# Changing a minibinder against a MarR family regulator

The binder covers a largely helical surface of its target, a MarR family transcriptional regulator from Bacillaceae. Leucines, isoleucines and tyrosines line this surface, with charged side chains scattered among them. The binder has 68 residues and three helices. Every structure here, like every gain, loss or tie, comes from computation rather than measurement.

Target sequence: MKIELGITYPQYLVLLVLWEKEKISVKGLGEELYLDSGTLTPVLKRLEERGLIIRERSKEDERSVIITLTTEGNEFKEKVTLIPNAVFDKTGCNEEEIQSYNKSIRNLLNMLTSEQ

Starting binder: MPKIKKPTKAQREEARRIARSFRSRAKEPISLEEAAEKLLMPVAHSEGGPWRERDIAAAGQLIIEAVQ

Predicted complex (target, then binder):
């Protein structure tokens, strides 16, 4: 991911939220991604340096920081949608093997998110 | 809302096993971290269910950390 698109996985997750919501506070973003502000701040700084987002204090609550997409950030979505299945191109995996990996990863993710 | 759990020892071992398996198929050397990141990509783009609530995204980060 990072090598091909120049972003990390956490940066990508932030963009996925913003492509859906277009605007969100840092607190709201942490709630959506289950990440604390200490983890998010460096991620957001990198995305801002890339010109993909803007960070601004809320006029309604100066303690709140609002994240919005730039035009470039919105356009970046098209680049990402062409990449996912390409991760298997250099592995020789056939379709059945690809689906097996996807199932294993999805199963593990579901175990980590199950309600108790 | 569902709460994301820290991986158990068994889950960490499973994550590493899957990542090692993928790494063994790659034509060029990659780290376990890179393998885990690549494996999460297609699932992160899939539709429906827990992914749309973003719980899967944060859990994916824990998997990447677990293989380090």
């Amino acid at each position: 991911m990072k090598i091909e698109l120049g972003i990390t996985y956490p940066q990508y997750l932030v963009l996925l939220v913003l492509w859906e919501k277009e605007k969100i506070s840092v607190k709201g973003l942490g709630e959506e991604l289950y990440l604390d502000s200490g983890t998010l701040t460096p991620v957001l700084k990198r995305l801002e340096e890339r010109g993909l987002i803007i960070r601004e204090r809320s006029k309604e609550d100066e303690r709140s920081v609002i994240i919005t997409l730039t035009t470039e950030g919105n356009e970046f979505k098209e680049k990402v949608t062409l990449i996912p299945n390409a991760v298997f191109d250099k592995t020789g995996c056939n379709e059945e093997e690809i689906q097996s990996y996807n199932k294993s990863i999805r199963n593990l993710l579901n175990m980590l998110t199950s309600e108790q | 809302m569902p709460k994301i759990k820290k991986p158990t020892k068994a889950q960490r071992e499973e994550a590493r096993r899957i990542a090692r398996s993928f790494r063994s198929r790659a034509k060029e050397p990659i780290s376990l971290e890179e393998a885990a990141e690549k494996l999460l990509m297609p699932v992160a783009h899939s539709e429906g269910g827990p992914w749309r609530e973003r719980d899967i995204a944060a859990a994916g980060q824990l998997i990447i950390e677990a293989v380090q």

Each round applies its changes to the best design so far, initially the starting binder, and is compared with that design.

## p.Glu53Pro

Problem: What does proline do in place of Glu53, in the binder's third helix?

Solution: p.Glu53Pro gives a better predicted binder and is kept. Glutamate has no lasting target contact, whereas proline rests against the target's Leu16 and Val17. Its nonpolar ring probably suits these side chains, although the binder's pose also shifts, so the gain may not be purely local.

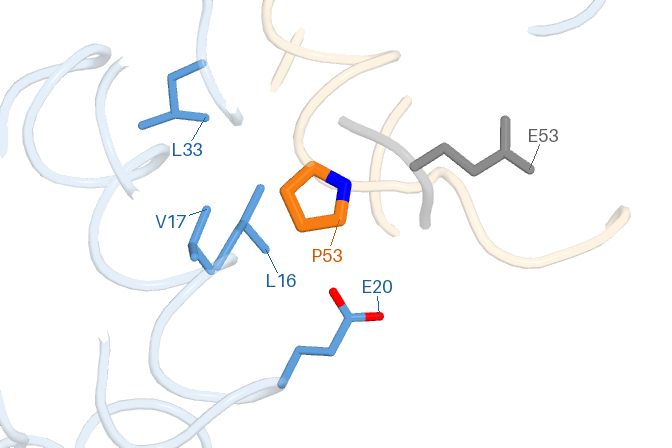
The p.Glu53Pro site near target Leu16, Val17 and Glu20, with the old binder overlaid on the new pose, the old side chain gray, the new one orange and target residues blue. In every panel, a dashed line is a polar contact in that particular model; the description keeps to bonds found in a majority of the models.

## p.Lys27Phe

Problem: How does phenylalanine compare with the binder's loop residue Lys27?

Solution: p.Lys27Phe leaves predicted binding about level, so lysine stays. Phenylalanine gives up a hydrogen bond to the backbone of target Asp89 and adds packing on target Thr91, perhaps an even trade. The backbone hydrogen bond with target Lys90 survives.

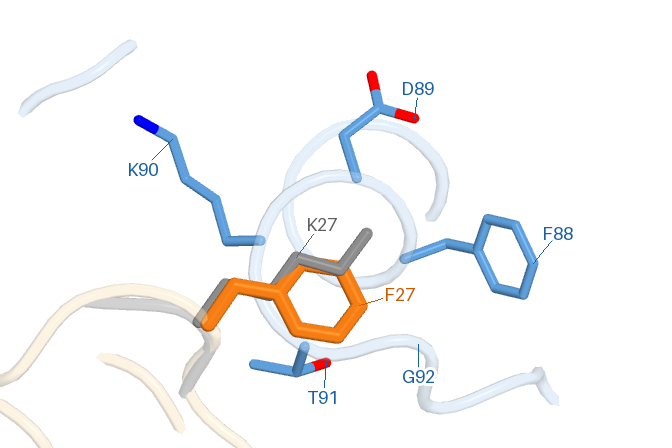
The p.Lys27Phe site with target Asp89, Lys90 and Thr91.

## p.Pro42Leu

Problem: What follows when Pro42, in the binder's second helix, becomes leucine?

Solution: The calculation favors p.Pro42Leu, and it is carried forward. Both residues touch the target's Val87 and Ile98, while leucine exchanges target Ile83 for Pro84. It may fill this hydrophobic patch more snugly, and it restores the backbone NH that proline cannot offer a helix.

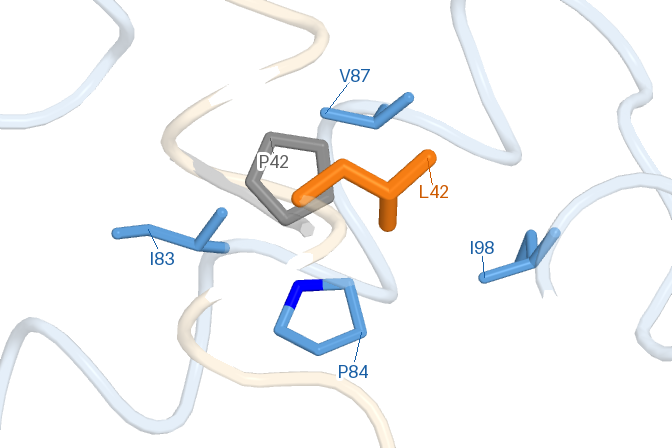
The p.Pro42Leu site among target Ile83, Pro84, Val87 and Ile98.

## p.His45Glu

Problem: How does glutamate fare in place of His45, in the same binder helix?

Solution: With p.His45Glu the design is predicted to bind better, and glutamate is retained. Like histidine, it hydrogen-bonds to target Tyr12 and lies against that residue, Val80 and Ile83. It also reaches target Pro84. A carboxylate is a good acceptor for a tyrosine hydroxyl, which may explain the preference.

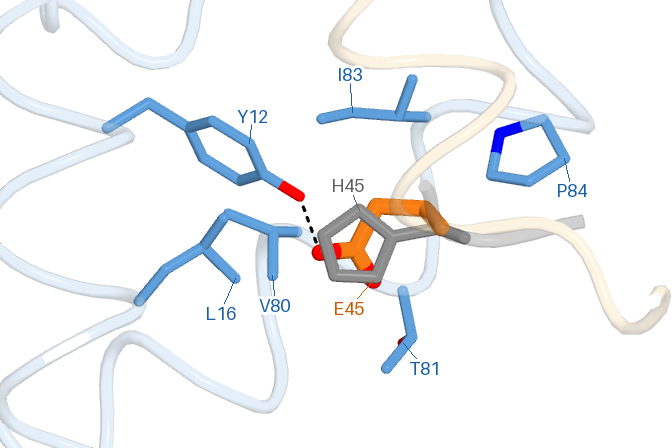
The p.His45Glu site with target Tyr12, Val80, Ile83 and Pro84.

## p.Glu45Leu

Problem: What happens with leucine at binder position 45?

Solution: p.Glu45Leu makes a poorer predicted binder and is dropped. Leucine cannot hydrogen-bond to target Tyr12, and of glutamate's partners it keeps only Val80. Despite its mostly nonpolar surroundings, this position appears to need a polar tip, and new hydrogen bonds elsewhere do not make up the difference.

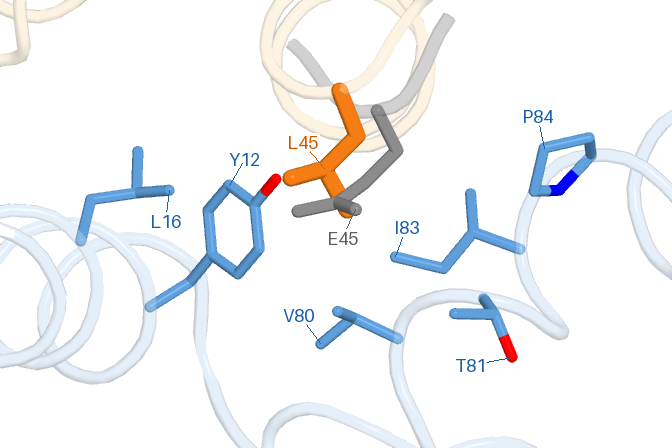
The p.Glu45Leu site with target Tyr12, Val80, Ile83 and Pro84.

## p.Leu39Lys + p.Ala58Met

Problem: What is the effect of lysine at 39 and methionine at 58, in the binder's second and third helices?

Solution: p.Leu39Lys + p.Ala58Met is strongly disfavored by the calculation, and neither change is kept. Lys39 still touches target Tyr101 but loses Ile105, and binder Ser21 loses packing and a hydrogen bond to Tyr101. Met58 retains target Tyr34 and adds Leu112. A charge in a hydrophobic site is a plausible cause, but the changes are not tested separately.

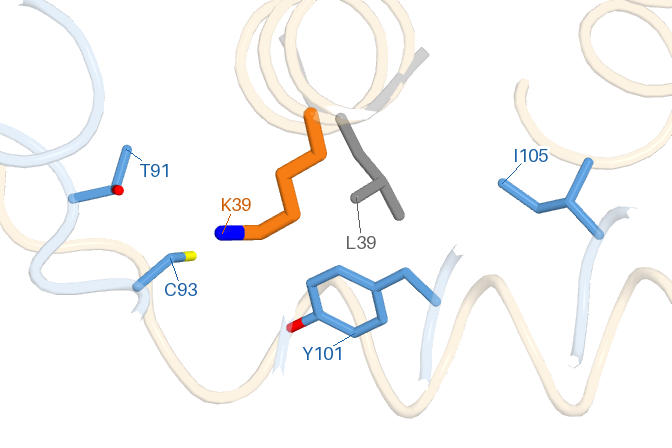
The p.Leu39Lys site with target Tyr101 and Ile105.

## p.Gln61Lys + p.Leu62Ile

Problem: What comes of changing these neighbors in the binder's third helix?

Solution: p.Gln61Lys + p.Leu62Ile is predicted to bind better, and both join the best design so far. Lys61 lies against target Tyr34, which glutamine only grazes. Ile62 keeps target Leu112 and trades Leu108 for Leu109. Lysine's long chain can suit an aromatic ring, and isoleucine preserves hydrophobic packing, but neither can be credited alone.

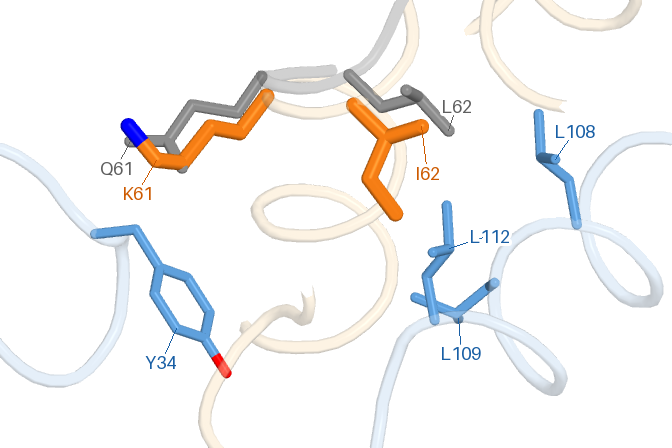
The p.Gln61Lys + p.Leu62Ile sites with target Tyr34, Leu108, Leu109 and Leu112.

## p.Arg54Asp

Problem: What does reversing the charge at 54, in the binder's third helix, do?

Solution: p.Arg54Asp makes little difference to the prediction, and arginine remains. A salt bridge with target Glu32 gives way to two negative charges close together. That would ordinarily be a penalty, so the contacts do not explain the tie.

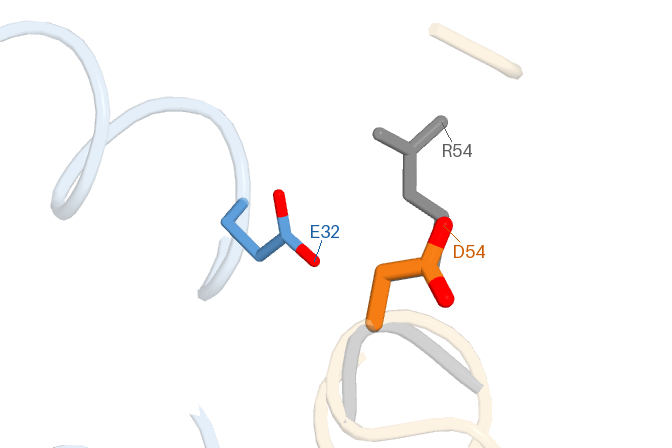
The p.Arg54Asp site beside target Glu32.

## p.Leu39Phe

Problem: How does an aromatic ring fare at binder position 39?

Solution: p.Leu39Phe yields a much poorer predicted binder and is discarded. Phenylalanine touches target Tyr101 and Ile105 just as leucine does, but the backbones of binder Ser21 and Phe22 lose their hydrogen bonds to Tyr101. The larger ring may crowd this junction. Both designs that replace Leu39 disturb the hold on Tyr101, suggesting that fit matters as well as hydrophobicity.

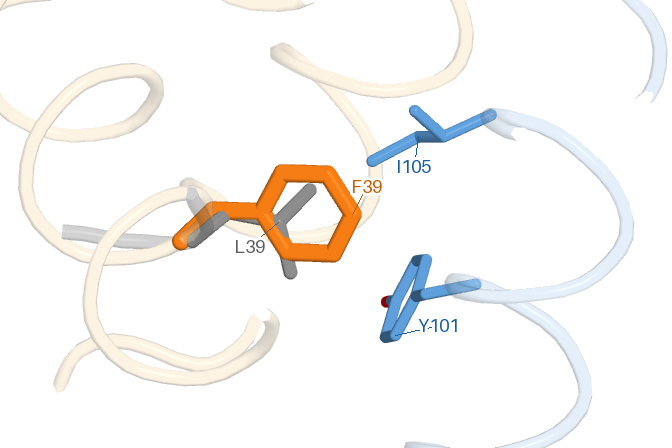
The p.Leu39Phe site with target Tyr101 and Ile105.

## p.Ala26Met + p.Leu40Arg

Problem: What results from methionine at 26, in a binder loop, with arginine at 40, in its second helix?

Solution: p.Ala26Met + p.Leu40Arg is predicted to bind far worse, and the pair is set aside. Met26 settles against target Lys90 and Thr91, which alanine only brushes. Arg40 keeps leucine's contact with target Tyr9 but brings a charge there, and binder Phe22 loses its backbone hydrogen bond to target Tyr101. This round alone cannot apportion the loss.

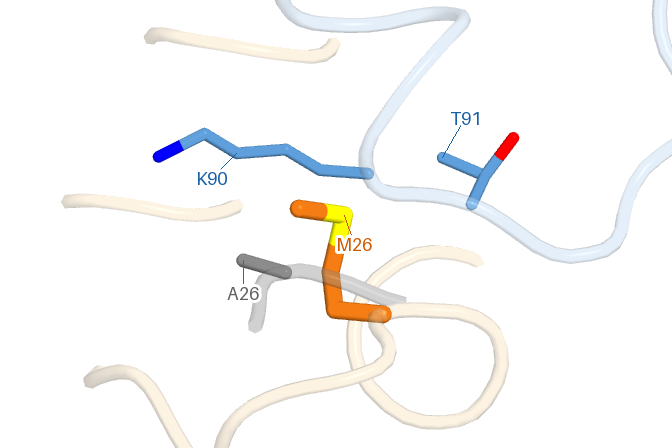
The p.Ala26Met site with target Lys90 and Thr91.

## p.Gly49Tyr

Problem: What happens when the binder's loop residue Gly49 becomes tyrosine?

Solution: The calculation is indifferent to p.Gly49Tyr, so glycine stays. Its backbone hydrogen bond to target Arg106 is replaced by tyrosine packing on the same residue. One interaction may simply offset the other.

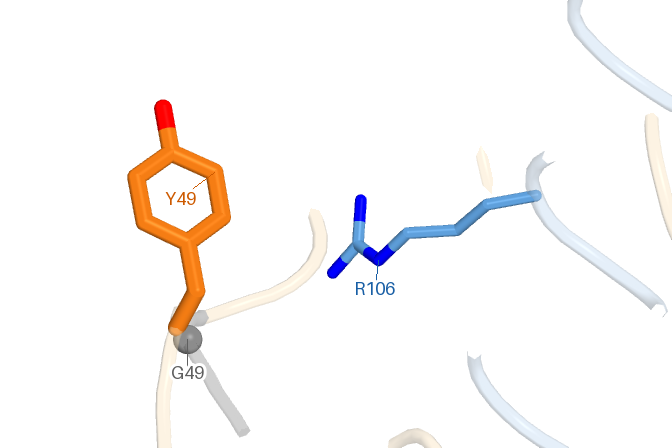
The p.Gly49Tyr site beside target Arg106.

## p.Ala26Pro + p.Asp55Glu

Problem: How does proline at binder position 26 combine with a longer acid at 55, in the third helix?

Solution: p.Ala26Pro + p.Asp55Glu is predicted to bind about as well as before and is not adopted. Pro26 makes firmer contact with target Thr91. Glu55 keeps target Leu109 and reaches Arg106 for a salt bridge. Meanwhile binder Phe22 loses target Thr91 and Cys93, so gains and losses may cancel.

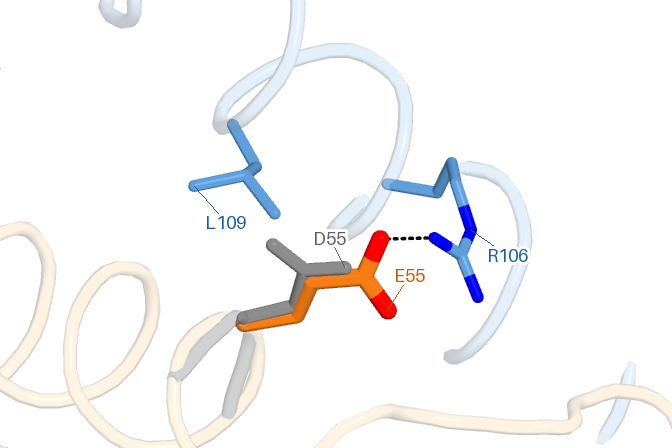
The p.Asp55Glu site with target Arg106 and Leu109.

## p.Glu47Asp

Problem: What does shortening the binder's loop residue Glu47 do?

Solution: Predicted binding is essentially unchanged by p.Glu47Asp, and glutamate is left in place. Either residue hydrogen-bonds to target Gln99 through its backbone, which probably makes side-chain length unimportant.

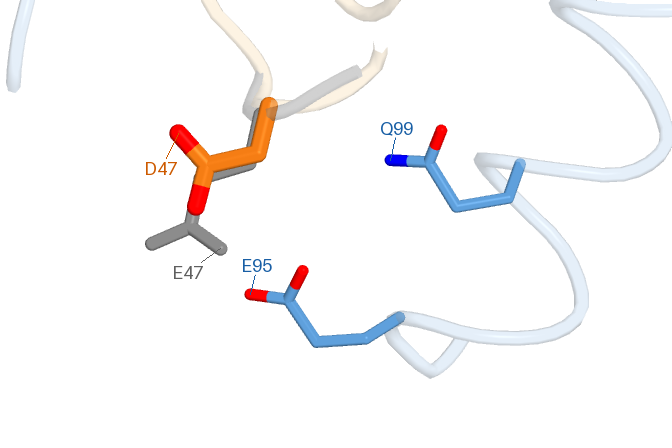
The p.Glu47Asp site with target Glu95 and Gln99.

## p.Glu45His + p.Pro53Ser

Problem: How does the binder fare with histidine back at 45 and serine at 53?

Solution: The calculation disfavors p.Glu45His + p.Pro53Ser, so Glu45 and Pro53 remain. His45 keeps the hydrogen bond to target Tyr12 but loses Ile83. Ser53 still touches target Leu16 and Val17 and forms hydrogen bonds to Glu20, while binder Gly49 and Pro50 lose theirs to target Arg106. The result agrees with the earlier preference for glutamate over histidine, though serine's share is unknown.

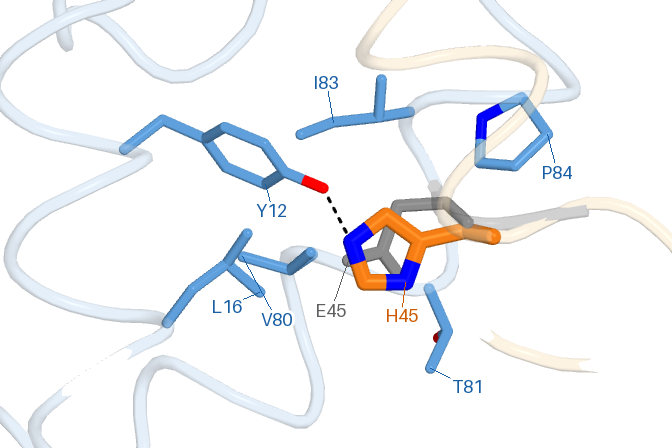
The p.Glu45His site with target Tyr12, Val80, Ile83 and Pro84.

## p.Leu40Arg

Problem: What does arginine at binder position 40 do on its own?

Solution: Alone, p.Leu40Arg gives a far poorer predicted binder, and leucine stays. The pose shifts, with arginine meeting target Leu109 instead of Tyr9, and binder Phe22 leaving target Val87. A long, charged side chain seems ill suited to leucine's place. This change could therefore account for the earlier loss alongside p.Ala26Met.

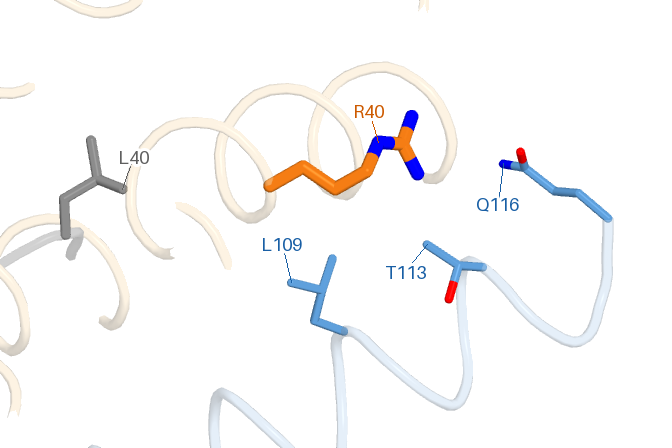
The p.Leu40Arg site with target Leu109, Thr113 and Gln116, the old binder overlaid on the new pose.

## p.Trp51Gly

Problem: What follows from removing the side chain of the binder's loop residue Trp51?

Solution: p.Trp51Gly is about neutral in the calculation, and tryptophan is retained. It covers target Asn102, Ile105, Arg106 and Leu109, whereas glycine merely skims target Glu20. Nearby backbone hydrogen bonds to Arg106 also disappear. The contacts do not explain why so much can go at no evident cost.

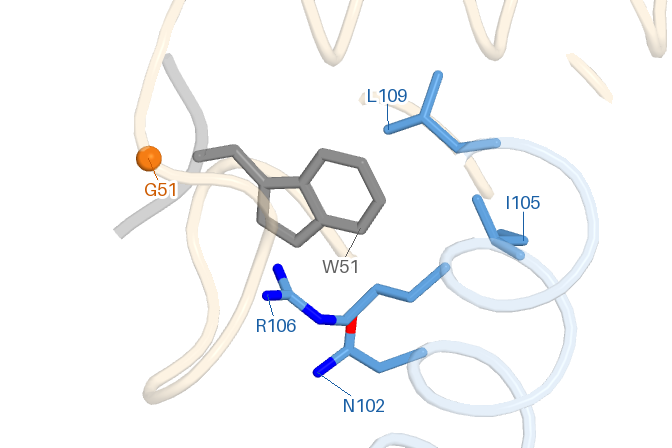
The p.Trp51Gly site with target Asn102, Ile105, Arg106 and Leu109.

## p.Pro7Val + p.Arg25Thr

Problem: What is the effect of valine at 7, in the binder's opening loop, with threonine at 25, in its first helix?

Solution: p.Pro7Val + p.Arg25Thr is predicted to bind worse and is not kept. Val7 largely loses proline's contact with target Leu112. Thr25 still touches target Thr91 and Cys93, but lacks arginine's salt bridge to Glu97 and hydrogen bond to the Gly92 backbone. Losing arginine's reach and charge may matter, though either change could contribute.

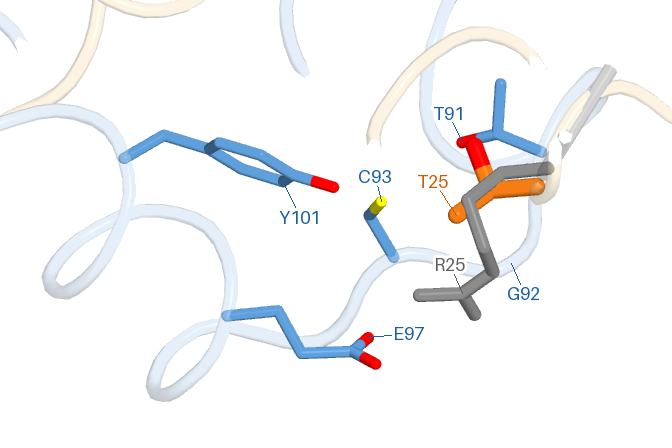
The p.Arg25Thr site with target Thr91, Gly92, Cys93 and Glu97.

## The resulting design

The best design overall carries p.Pro42Leu + p.His45Glu + p.Glu53Pro + p.Gln61Lys + p.Leu62Ile. It is a far better predicted binder than the starting design, and its interface is modelled with confidence.

Final binder: MPKIKKPTKAQREEARRIARSFRSRAKEPISLEEAAEKLLMLVAESEGGPWRPRDIAAAGKIIIEAVQ

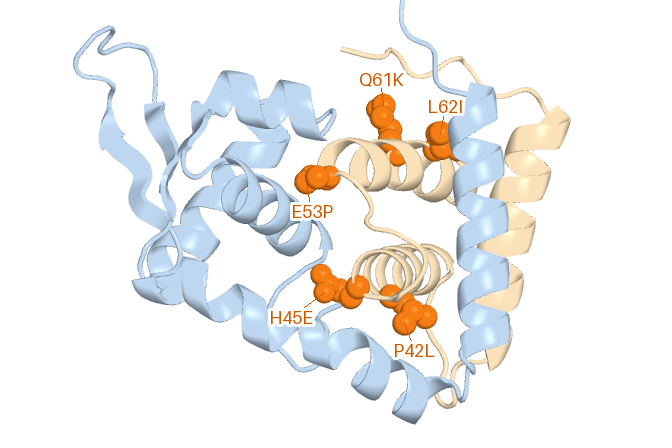
The whole final complex, with the target pale blue, the binder pale orange and side chains that differ from the start as orange spheres.

## What this target wants from a binder

The predictions favor a closely fitted second helix. At binder position 39 they favor leucine against target Tyr101 and Ile105, at 40 leucine against Tyr9, and at 42 leucine against Pro84, Val87 and Ile98. Position 45 does best with glutamate, which combines packing with a hydrogen bond to target Tyr12.

In the third helix, they favor proline at 53 against target Leu16 and Val17, and Lys61 with Ile62 as a pair, facing target Tyr34, Leu109 and Leu112. In the first, the hydrogen bonds from binder Ser21 and Phe22 to target Tyr101 look worth preserving, as does Arg25's salt bridge to target Glu97, although their contributions are not isolated.

The predictions argue against phenylalanine at binder position 39, arginine at 40 and leucine at 45, and less certainly against lysine at 39. Positions 27, 47, 49, 51 and 54 tolerate the replacements tried, so a conspicuous contact or salt bridge does not by itself imply better predicted binding.